Redesigning a minibinder for a chorismate mutase domain

The target is a chorismate mutase domain-containing protein from Candidatus Altarchaeota, or possibly one domain of it.

Target sequence: MPHINELREKIDKIDFDIAKLIEDRVEVAREIGKLKAIKGLPLEDTKREREILENVSKCTKLDRKFVRDLFRRIIDYCKNEERHDCGSRT

Starting minibinder sequence: SMAERRRARADEALTAALIRMFEYAKAGKMEKAKRFFRRFAKKLSKEDLRIMAEIARERIENLKNAKSKDLKLIRRLFEIALSTLEELAA

A model of the two together, with the target as the first chain:
Amino acid sequence: MPHINELREKIDKIDFDIAKLIEDRVEVAREIGKLKAIKGLPLEDTKREREILENVSKCTKLDRKFVRDLFRRIIDYCKNEERHDCGSRT
Amino acid sequence: SMAERRRARADEALTAALIRMFEYAKAGKMEKAKRFFRRFAKKLSKEDLRIMAEIARERIENLKNAKSKDLKLIRRLFEIALSTLEELAA
């Protein structure tokens, strides 16, 4: 009983940390986007995106497809935030 | 070549000025941003003014579809800068 609840509390803390790190990543992506706009650099950087996906899939013992798909979704969300301040589509 | 180096120096100087304008504008000091840029631009040769105007036009075009509030502000600041550069280069 207490043993399982302690593990659930650990998961809750981990989930919170994951959400905060993703939020931090979005903020950094917004800063990069502003600098790119001022410097006239393209907002898309497909080569950099591929490097990120390769690096993260190698840094863990987790299934590589799972990690790659997860980071693809994070990158796509950050790219959307970099270009739009609202996420609605029509 | 000398022309490429001149354009690179002009681009760097314009970039630095735009970052400063953005800082003023985000602080709610748009009139100070305008005064700062005019003082910066008054010190430039007509050749550098024309080079910077060309760069500003490119940045405005690159941002024509900007959706985020910050990217729209950066486009607006380049528009203000371009107006000043064209006035002083005339």

Every structure and binding effect described here is a computed prediction rather than a measurement.

What does arginine do in place of the binder's Lys69, a fourth-helix residue whose backbone hydrogen bonds to the target's Asp85?

Result: The design ranks about the same, so the starting sequence remains the current lead. Arg69 keeps the positive charge but only grazes Asp85, which suggests that little depends on the original bond.

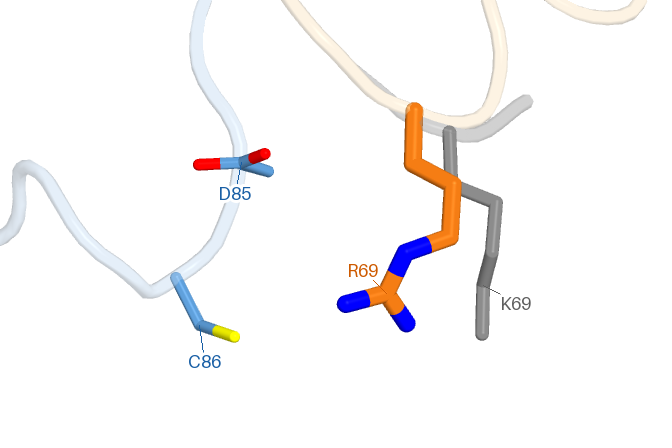
Arginine (new side chain, orange) in place of Lys69 (old side chain, gray), with target residues Asp85 and Cys86 in blue. Here and below, any dashes link polar atoms that lie close in one sampled model; the text follows the consensus of the predictions, so the two can differ.

Binder loop residue Ser68 rests against the target's His84 and Asp85 and shares a backbone hydrogen bond with its Arg83. What happens with asparagine in place of Ser68?

Result: Predicted binding is essentially unchanged, and serine stays. Asn68 keeps the bond to Arg83 and adds bonds to the target backbone at Glu81 and His84, but no longer leans on Asp85. The new bonds may merely repay the cost of taking polar groups out of water.

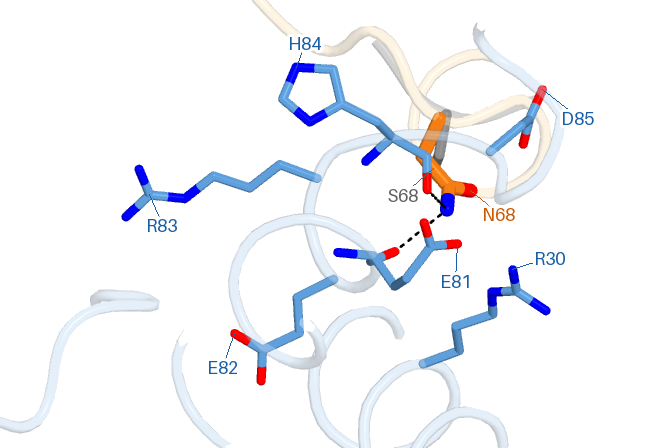
Asparagine in place of Ser68, with target residues Arg30 and Glu81 through Asp85.

From the binder's third helix, Arg59 hydrogen bonds to the target backbone at Ile38 and Lys39 and lies against Lys39 and Gly40. What about asparagine in place of both Arg59 and Lys69, the residue bonded to the target's Asp85?

Result: The pair comes out far behind in the prediction and is dropped. The binder has no reliable modelled position on the target, so there are no new contacts to read, and neither change can be blamed alone.

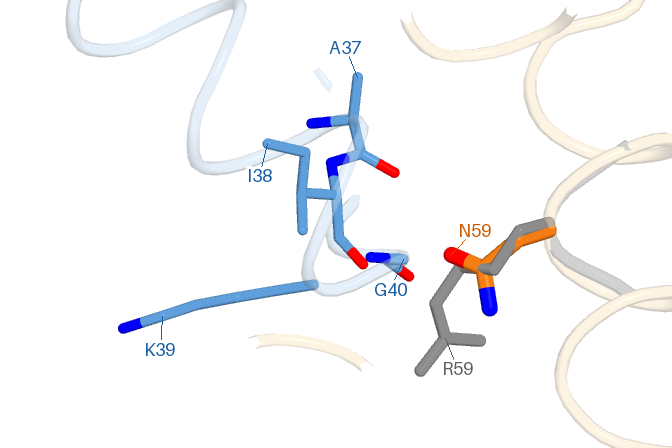
Asparagine in place of Arg59, overlaid on the earlier pose, with target residues Ala37 through Gly40.

The binder's Leu63, in the third helix, touches the target's Ala37, while Phe78, in the fourth, meets the target's Ile38. How does the design fare with valine in place of Leu63 and arginine in place of Phe78?

Result: It ranks far worse, and how it docks is uncertain. Shortening one nonpolar side chain and putting a charge beside Ile38 could each spoil hydrophobic packing, but this trial cannot separate them.

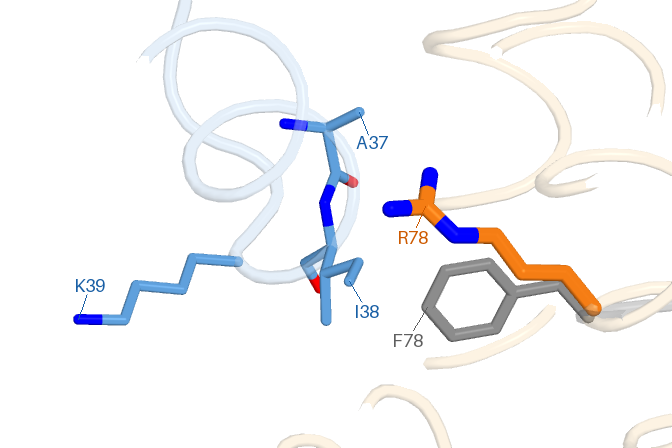
Arginine in place of Phe78, overlaid on the earlier pose, with target residues Ala37, Ile38 and Lys39.

What follows from proline in place of Arg59, which bonds to the target backbone at Ile38 and Lys39, together with arginine in place of Lys69, which bonds to the target's Asp85?

Result: The combination is predicted to weaken binding greatly, and no dependable complex emerges. Since Arg69 alone makes little difference, proline is the likelier cause. It cannot donate hydrogen bonds and tends to disrupt helices.

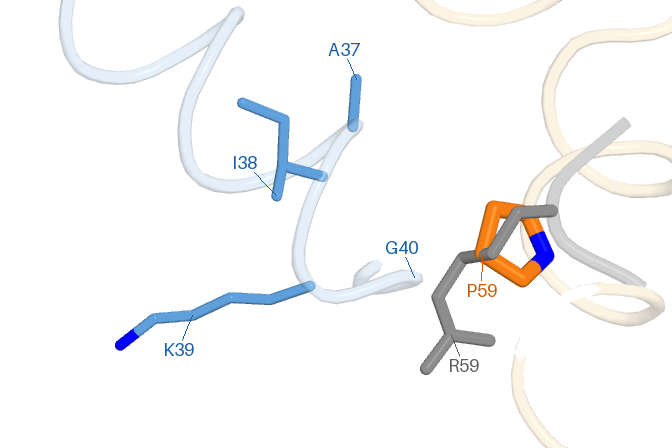
Proline in place of Arg59, with target residues Ala37 through Gly40.

And valine in place of Arg59 on its own, where the arginine meets the target's Ile38, Lys39 and Gly40?

Result: The modelled interaction gets much weaker, with no clear placement for the binder. Changing this position is enough to cause a large loss, probably because a short, nonpolar side chain cannot replace arginine's bonds to the target backbone.

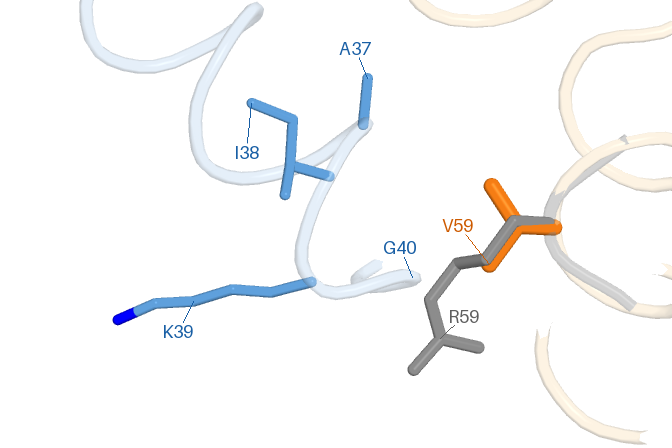
Valine in place of Arg59, overlaid on the earlier pose, with target residues Ala37 through Gly40.

What about lysine in place of Arg59, offering a different long, positive side chain to the target backbone at Ile38 and Lys39?

Result: This also ranks far worse and leaves the docking unresolved, so Arg59 stays. Charge alone appears insufficient. A target helix ends at Lys39, and such ends expose backbone carbonyls, which arginine's flat guanidinium group may bridge in a way that lysine's amine cannot.

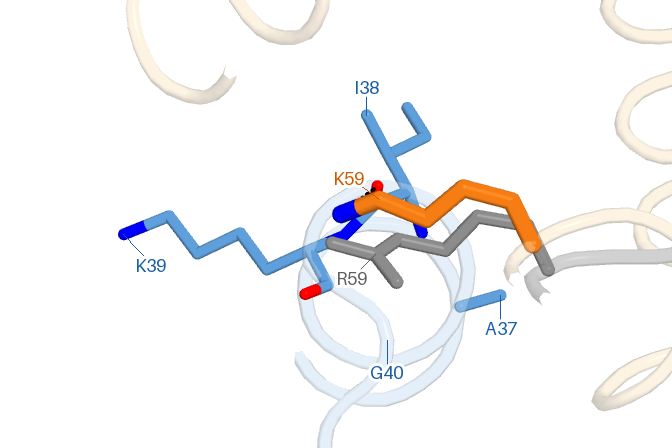
Lysine in place of Arg59, with target residues Ala37 through Gly40.

Leu71, in the binder's fourth helix, only skims the target's Gly33, Lys34, Ala37, Leu43, Glu82 and Arg83. What does lysine in place of Leu71 do?

Result: It is predicted to diminish binding and is not kept. The modelled arrangement is too uncertain to show why, though a charged tip may be unwelcome in a partly nonpolar site flanked by Lys34 and Arg83.

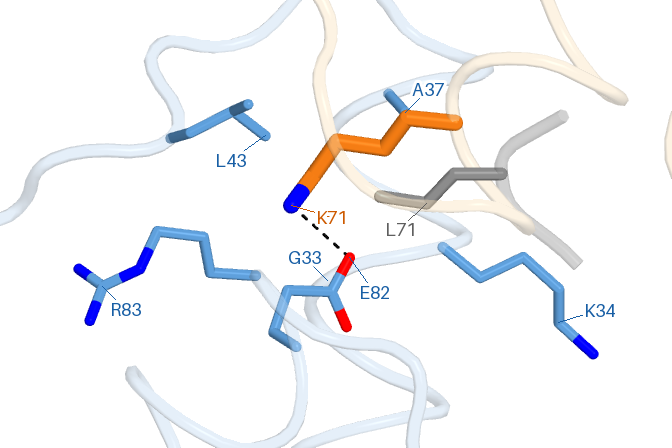
Lysine in place of Leu71, with target residues Gly33, Lys34, Ala37, Leu43, Glu82 and Arg83.

In the binder's first helix, Thr15 sits against the target's Ile38 and Lys39. What happens with serine in place of Thr15, plus tyrosine in place of the loosely contacting Leu71?

Result: The modelled interaction gets much stronger, and this design becomes the current lead, carrying both changes forward. Ser15 hardly reaches the target, but Tyr71 hydrogen bonds to the target backbone at Gly33 and Lys34 and nestles against Lys34, Ala37, Asp85 and Cys86. The binder shifts: its Asn65 meets the target's Gly87, its Leu63 and Ile74 leave the target's Ala37, and its Ser68 leaves the target's His84. Tyrosine spanning two target helices is a plausible source of the gain, although serine's share is unknown.

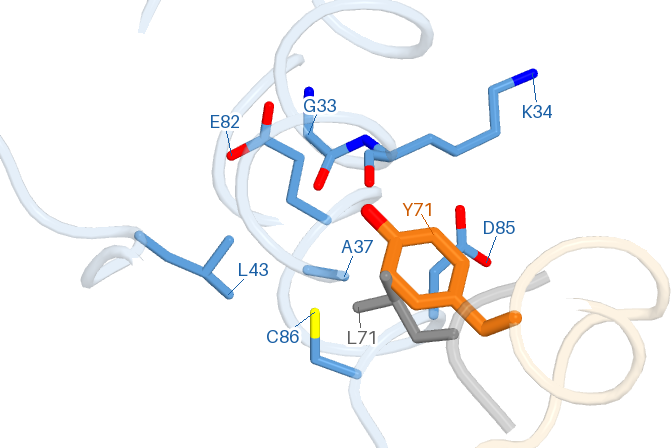
Tyrosine in place of Leu71, with target residues including Gly33, Lys34, Ala37, Asp85 and Cys86.

The binder's Ser15 now just brushes the target's Ile38 and Lys39. How does aspartate in place of Ser15 compare?

Result: It comes out about level in the prediction, and serine is retained. Asp15 rests against Lys39, but no salt bridge appears. Opposite charges may gain little here if water screens them.

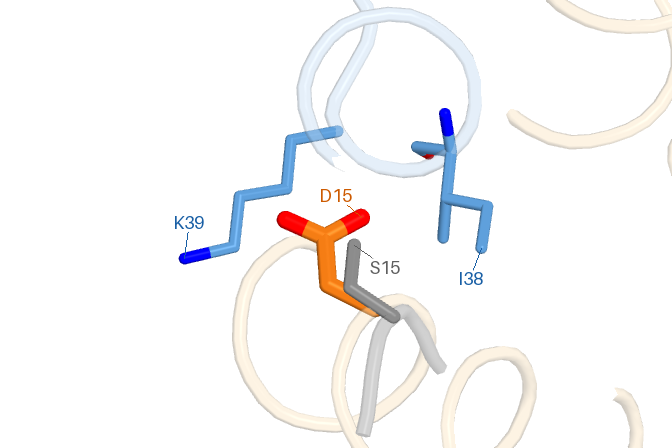
Aspartate in place of Ser15, with target residues Ile38 and Lys39.

Binder loop residue Lys67 makes only faint contact with the target's His84, Asp85 and Gly87, much as Ser15 does with the target's Ile38 and Lys39. What about threonine in place of Ser15 and phenylalanine in place of Lys67?

Result: Together they are predicted to diminish binding sharply, with no trustworthy docking. Threonine is the starting residue, which casts some suspicion on the nonpolar ring in the loop, but neither change is tested alone on this lead.

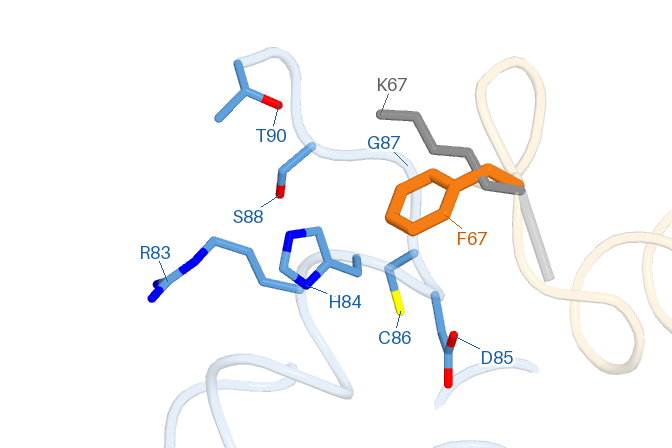
Phenylalanine in place of Lys67, overlaid on the earlier pose, with target residues Arg83 through Ser88 and Thr90.

At those same lightly contacting binder positions, what is the effect of leucine in place of Ser15 and glutamine in place of Lys67?

Result: The variant falls far behind the current lead in the prediction, and its placement is again unclear. Extra bulk at position 15, the loss of positive charge at 67, or both could be responsible.

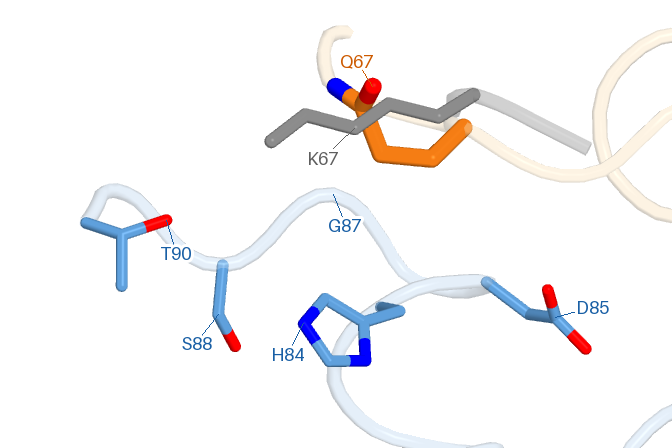
Glutamine in place of Lys67, overlaid on the earlier pose, with target residues His84, Asp85, Gly87, Ser88 and Thr90.

In the same binder loop, Ala66 scarcely meets the target's Asp85 and Gly87. What does glycine in place of Ala66 do?

Result: The modelled interaction holds steady, and alanine stays. Gly66 makes only glancing contact with the target's Asp85, Cys86 and Gly87, so the missing methyl group seems to contribute little.

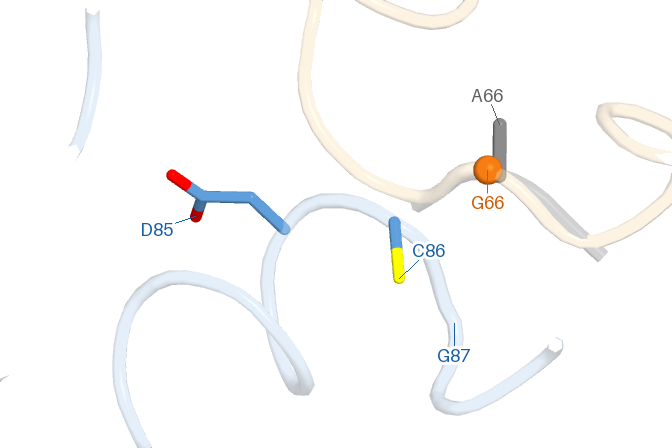
Glycine in place of Ala66, with target residues Asp85, Cys86 and Gly87.

The binder's Tyr71 bonds to the target backbone at Gly33 and Lys34 and reaches across to Asp85 and Cys86. What happens with valine in place of Tyr71?

Result: The design ranks worse, so tyrosine remains. Val71 retains only the packing against the target's Ala37. The binder moves, its Leu63 regaining Ala37 and its Asn65 losing the target's Gly87. This single change supports a role for tyrosine itself, probably through its reach and its hydroxyl group.

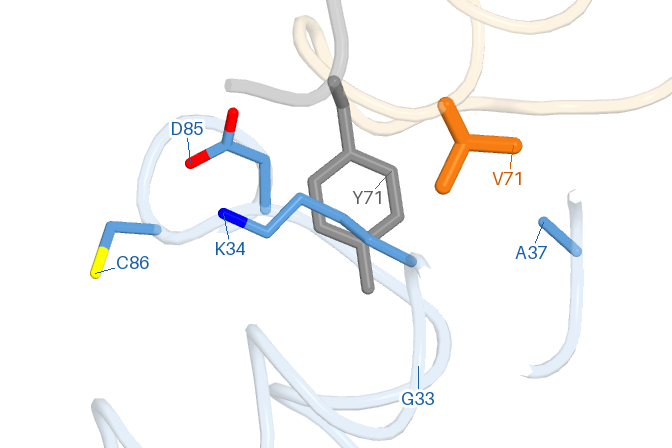
Valine in place of Tyr71, with target residues Gly33, Lys34, Ala37, Asp85 and Cys86.

The binder engages the target's Ile38 through Arg59, which bonds to its backbone, and Phe78, which lies against it. What about tyrosine in place of Arg59 and methionine in place of Phe78?

Result: The changes are predicted to weaken binding substantially, and the binder docks differently. Both new residues touch Ile38, and Tyr59 also touches the target's Lys39, but arginine's hydrogen bonds are gone. That loss would fit the other trials at position 59, though methionine may contribute too.

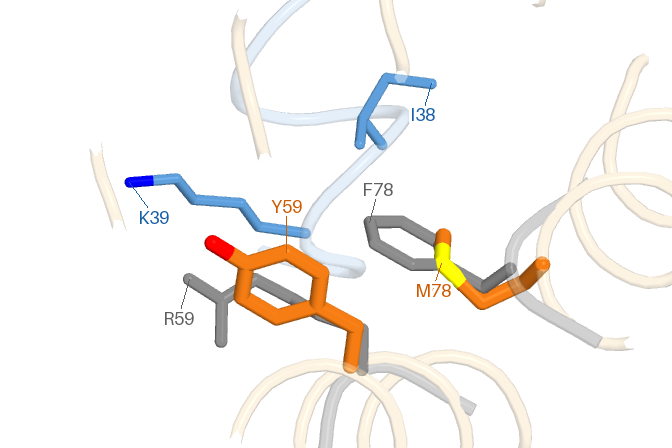
Tyrosine in place of Arg59 and methionine in place of Phe78, with the old binder overlaid on the new pose beside target residues Ile38 and Lys39.

In the current lead, Ser68 lies against the target's Asp85. How does tyrosine in place of Ser68 fare?

Result: It ranks far worse. Tyr68 still touches Asp85, and the binder's Tyr71 gains contact with the target's Gly33, but the binder's Lys67 now sits near the target's Arg89. The bulky ring may rearrange the loop enough to bring these positive charges together.

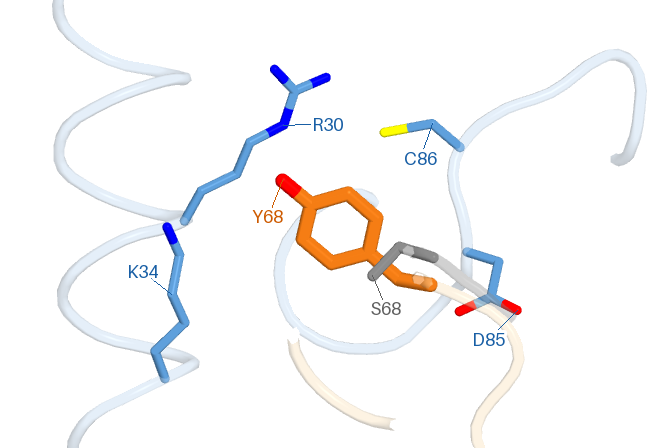
Tyrosine in place of Ser68, with target residues Arg30, Lys34, Asp85 and Cys86.

What does arginine do in place of Lys67, which lies at the fringe of the target's His84, Asp85 and Gly87?

Result: The change is predicted to boost binding, and this design becomes the current lead. Arg67 settles against His84 and Asp85, bonding through its side chain to the His84 backbone and through its own backbone to that of Asp85. The binder's Tyr71 also gains packing against the target's Gly33. Arginine probably helps by keeping the charge while offering a broader hydrogen-bonding group.

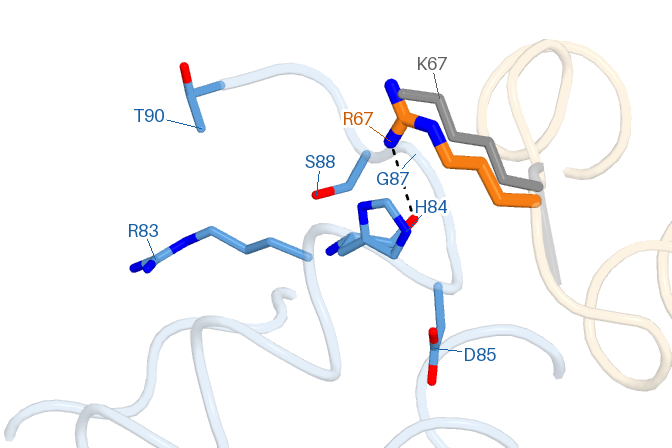
Arginine in place of Lys67, with target residues Arg83, His84, Asp85, Gly87, Ser88 and Thr90.

In this lead, Ser15 touches the target's Lys39. What happens with alanine in place of Ser15?

Result: The modelled interaction gets weaker, and serine is kept. Ala15 still touches Lys39, so the local contacts do not explain the loss. Farther away, the binder's Arg67 loses its bonds to the target backbone at His84 and Asp85, and its Asn65 leaves the target's Gly87. New bonds from the binder's Arg67 and Ser68 to Asp85 apparently do not compensate.

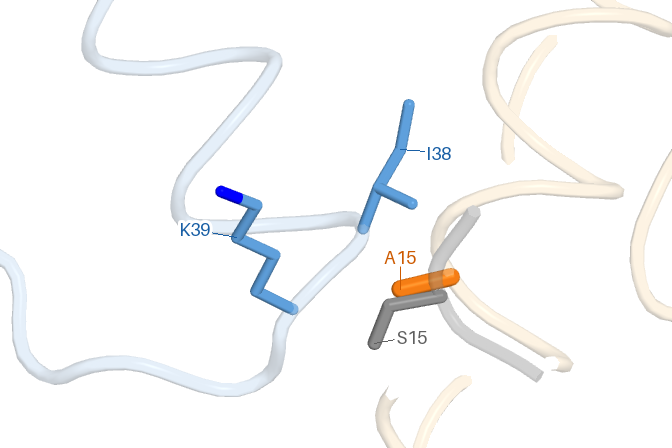
Alanine in place of Ser15, with target residues Ile38 and Lys39.

The best design overall has serine in place of Thr15, arginine in place of Lys67 and tyrosine in place of Leu71. It ranks far better than the start, and its interface is predicted with confidence.

Final minibinder sequence: SMAERRRARADEALSAALIRMFEYAKAGKMEKAKRFFRRFAKKLSKEDLRIMAEIARERIENLKNARSKDYKLIRRLFEIALSTLEELAA

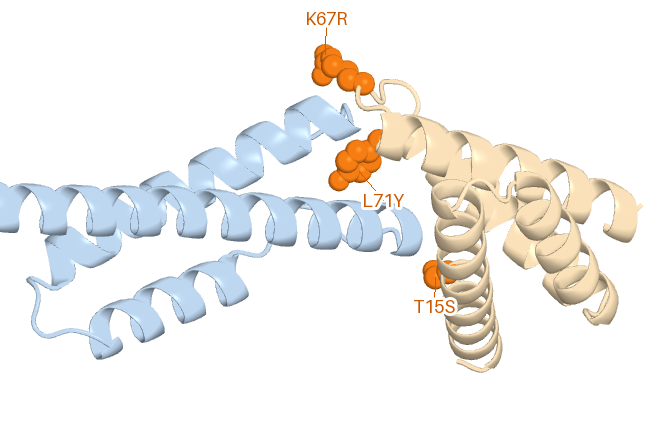
The final complex, with the target in pale blue, the binder in pale orange and the changed side chains Ser15, Arg67 and Tyr71 as orange spheres.

For this target, the predictions favor long side chains that hydrogen bond to its backbone. The binder's Arg59 serves the helix end at the target's Ile38 and Lys39, and Arg67 reaches the target's His84; lysine ranks worse at both positions. At binder position 71 they favor tyrosine, which bonds to the target's Gly33 and Lys34 while packing across to Asp85 and Cys86.

Around these bonds, the binder's nonpolar Ile19, Phe22, Ile74 and Phe78 gather on the target's Ile38, and its Asp70 forms a salt bridge with the target's Lys34. None is changed alone, so the case for them rests mainly on modelled contacts. Small polar residues appear to suit binder positions 15 and 68, where aspartate and asparagine, respectively, match serine in the leads tested.

The predictions argue against replacing the binder's Arg59, and against lysine or valine at position 71, tyrosine at 68 and alanine at 15. More tentatively, since the evidence comes from paired changes, they also discourage removing the positive charge at binder position 67 or adding one at 78, beside the target's Ile38.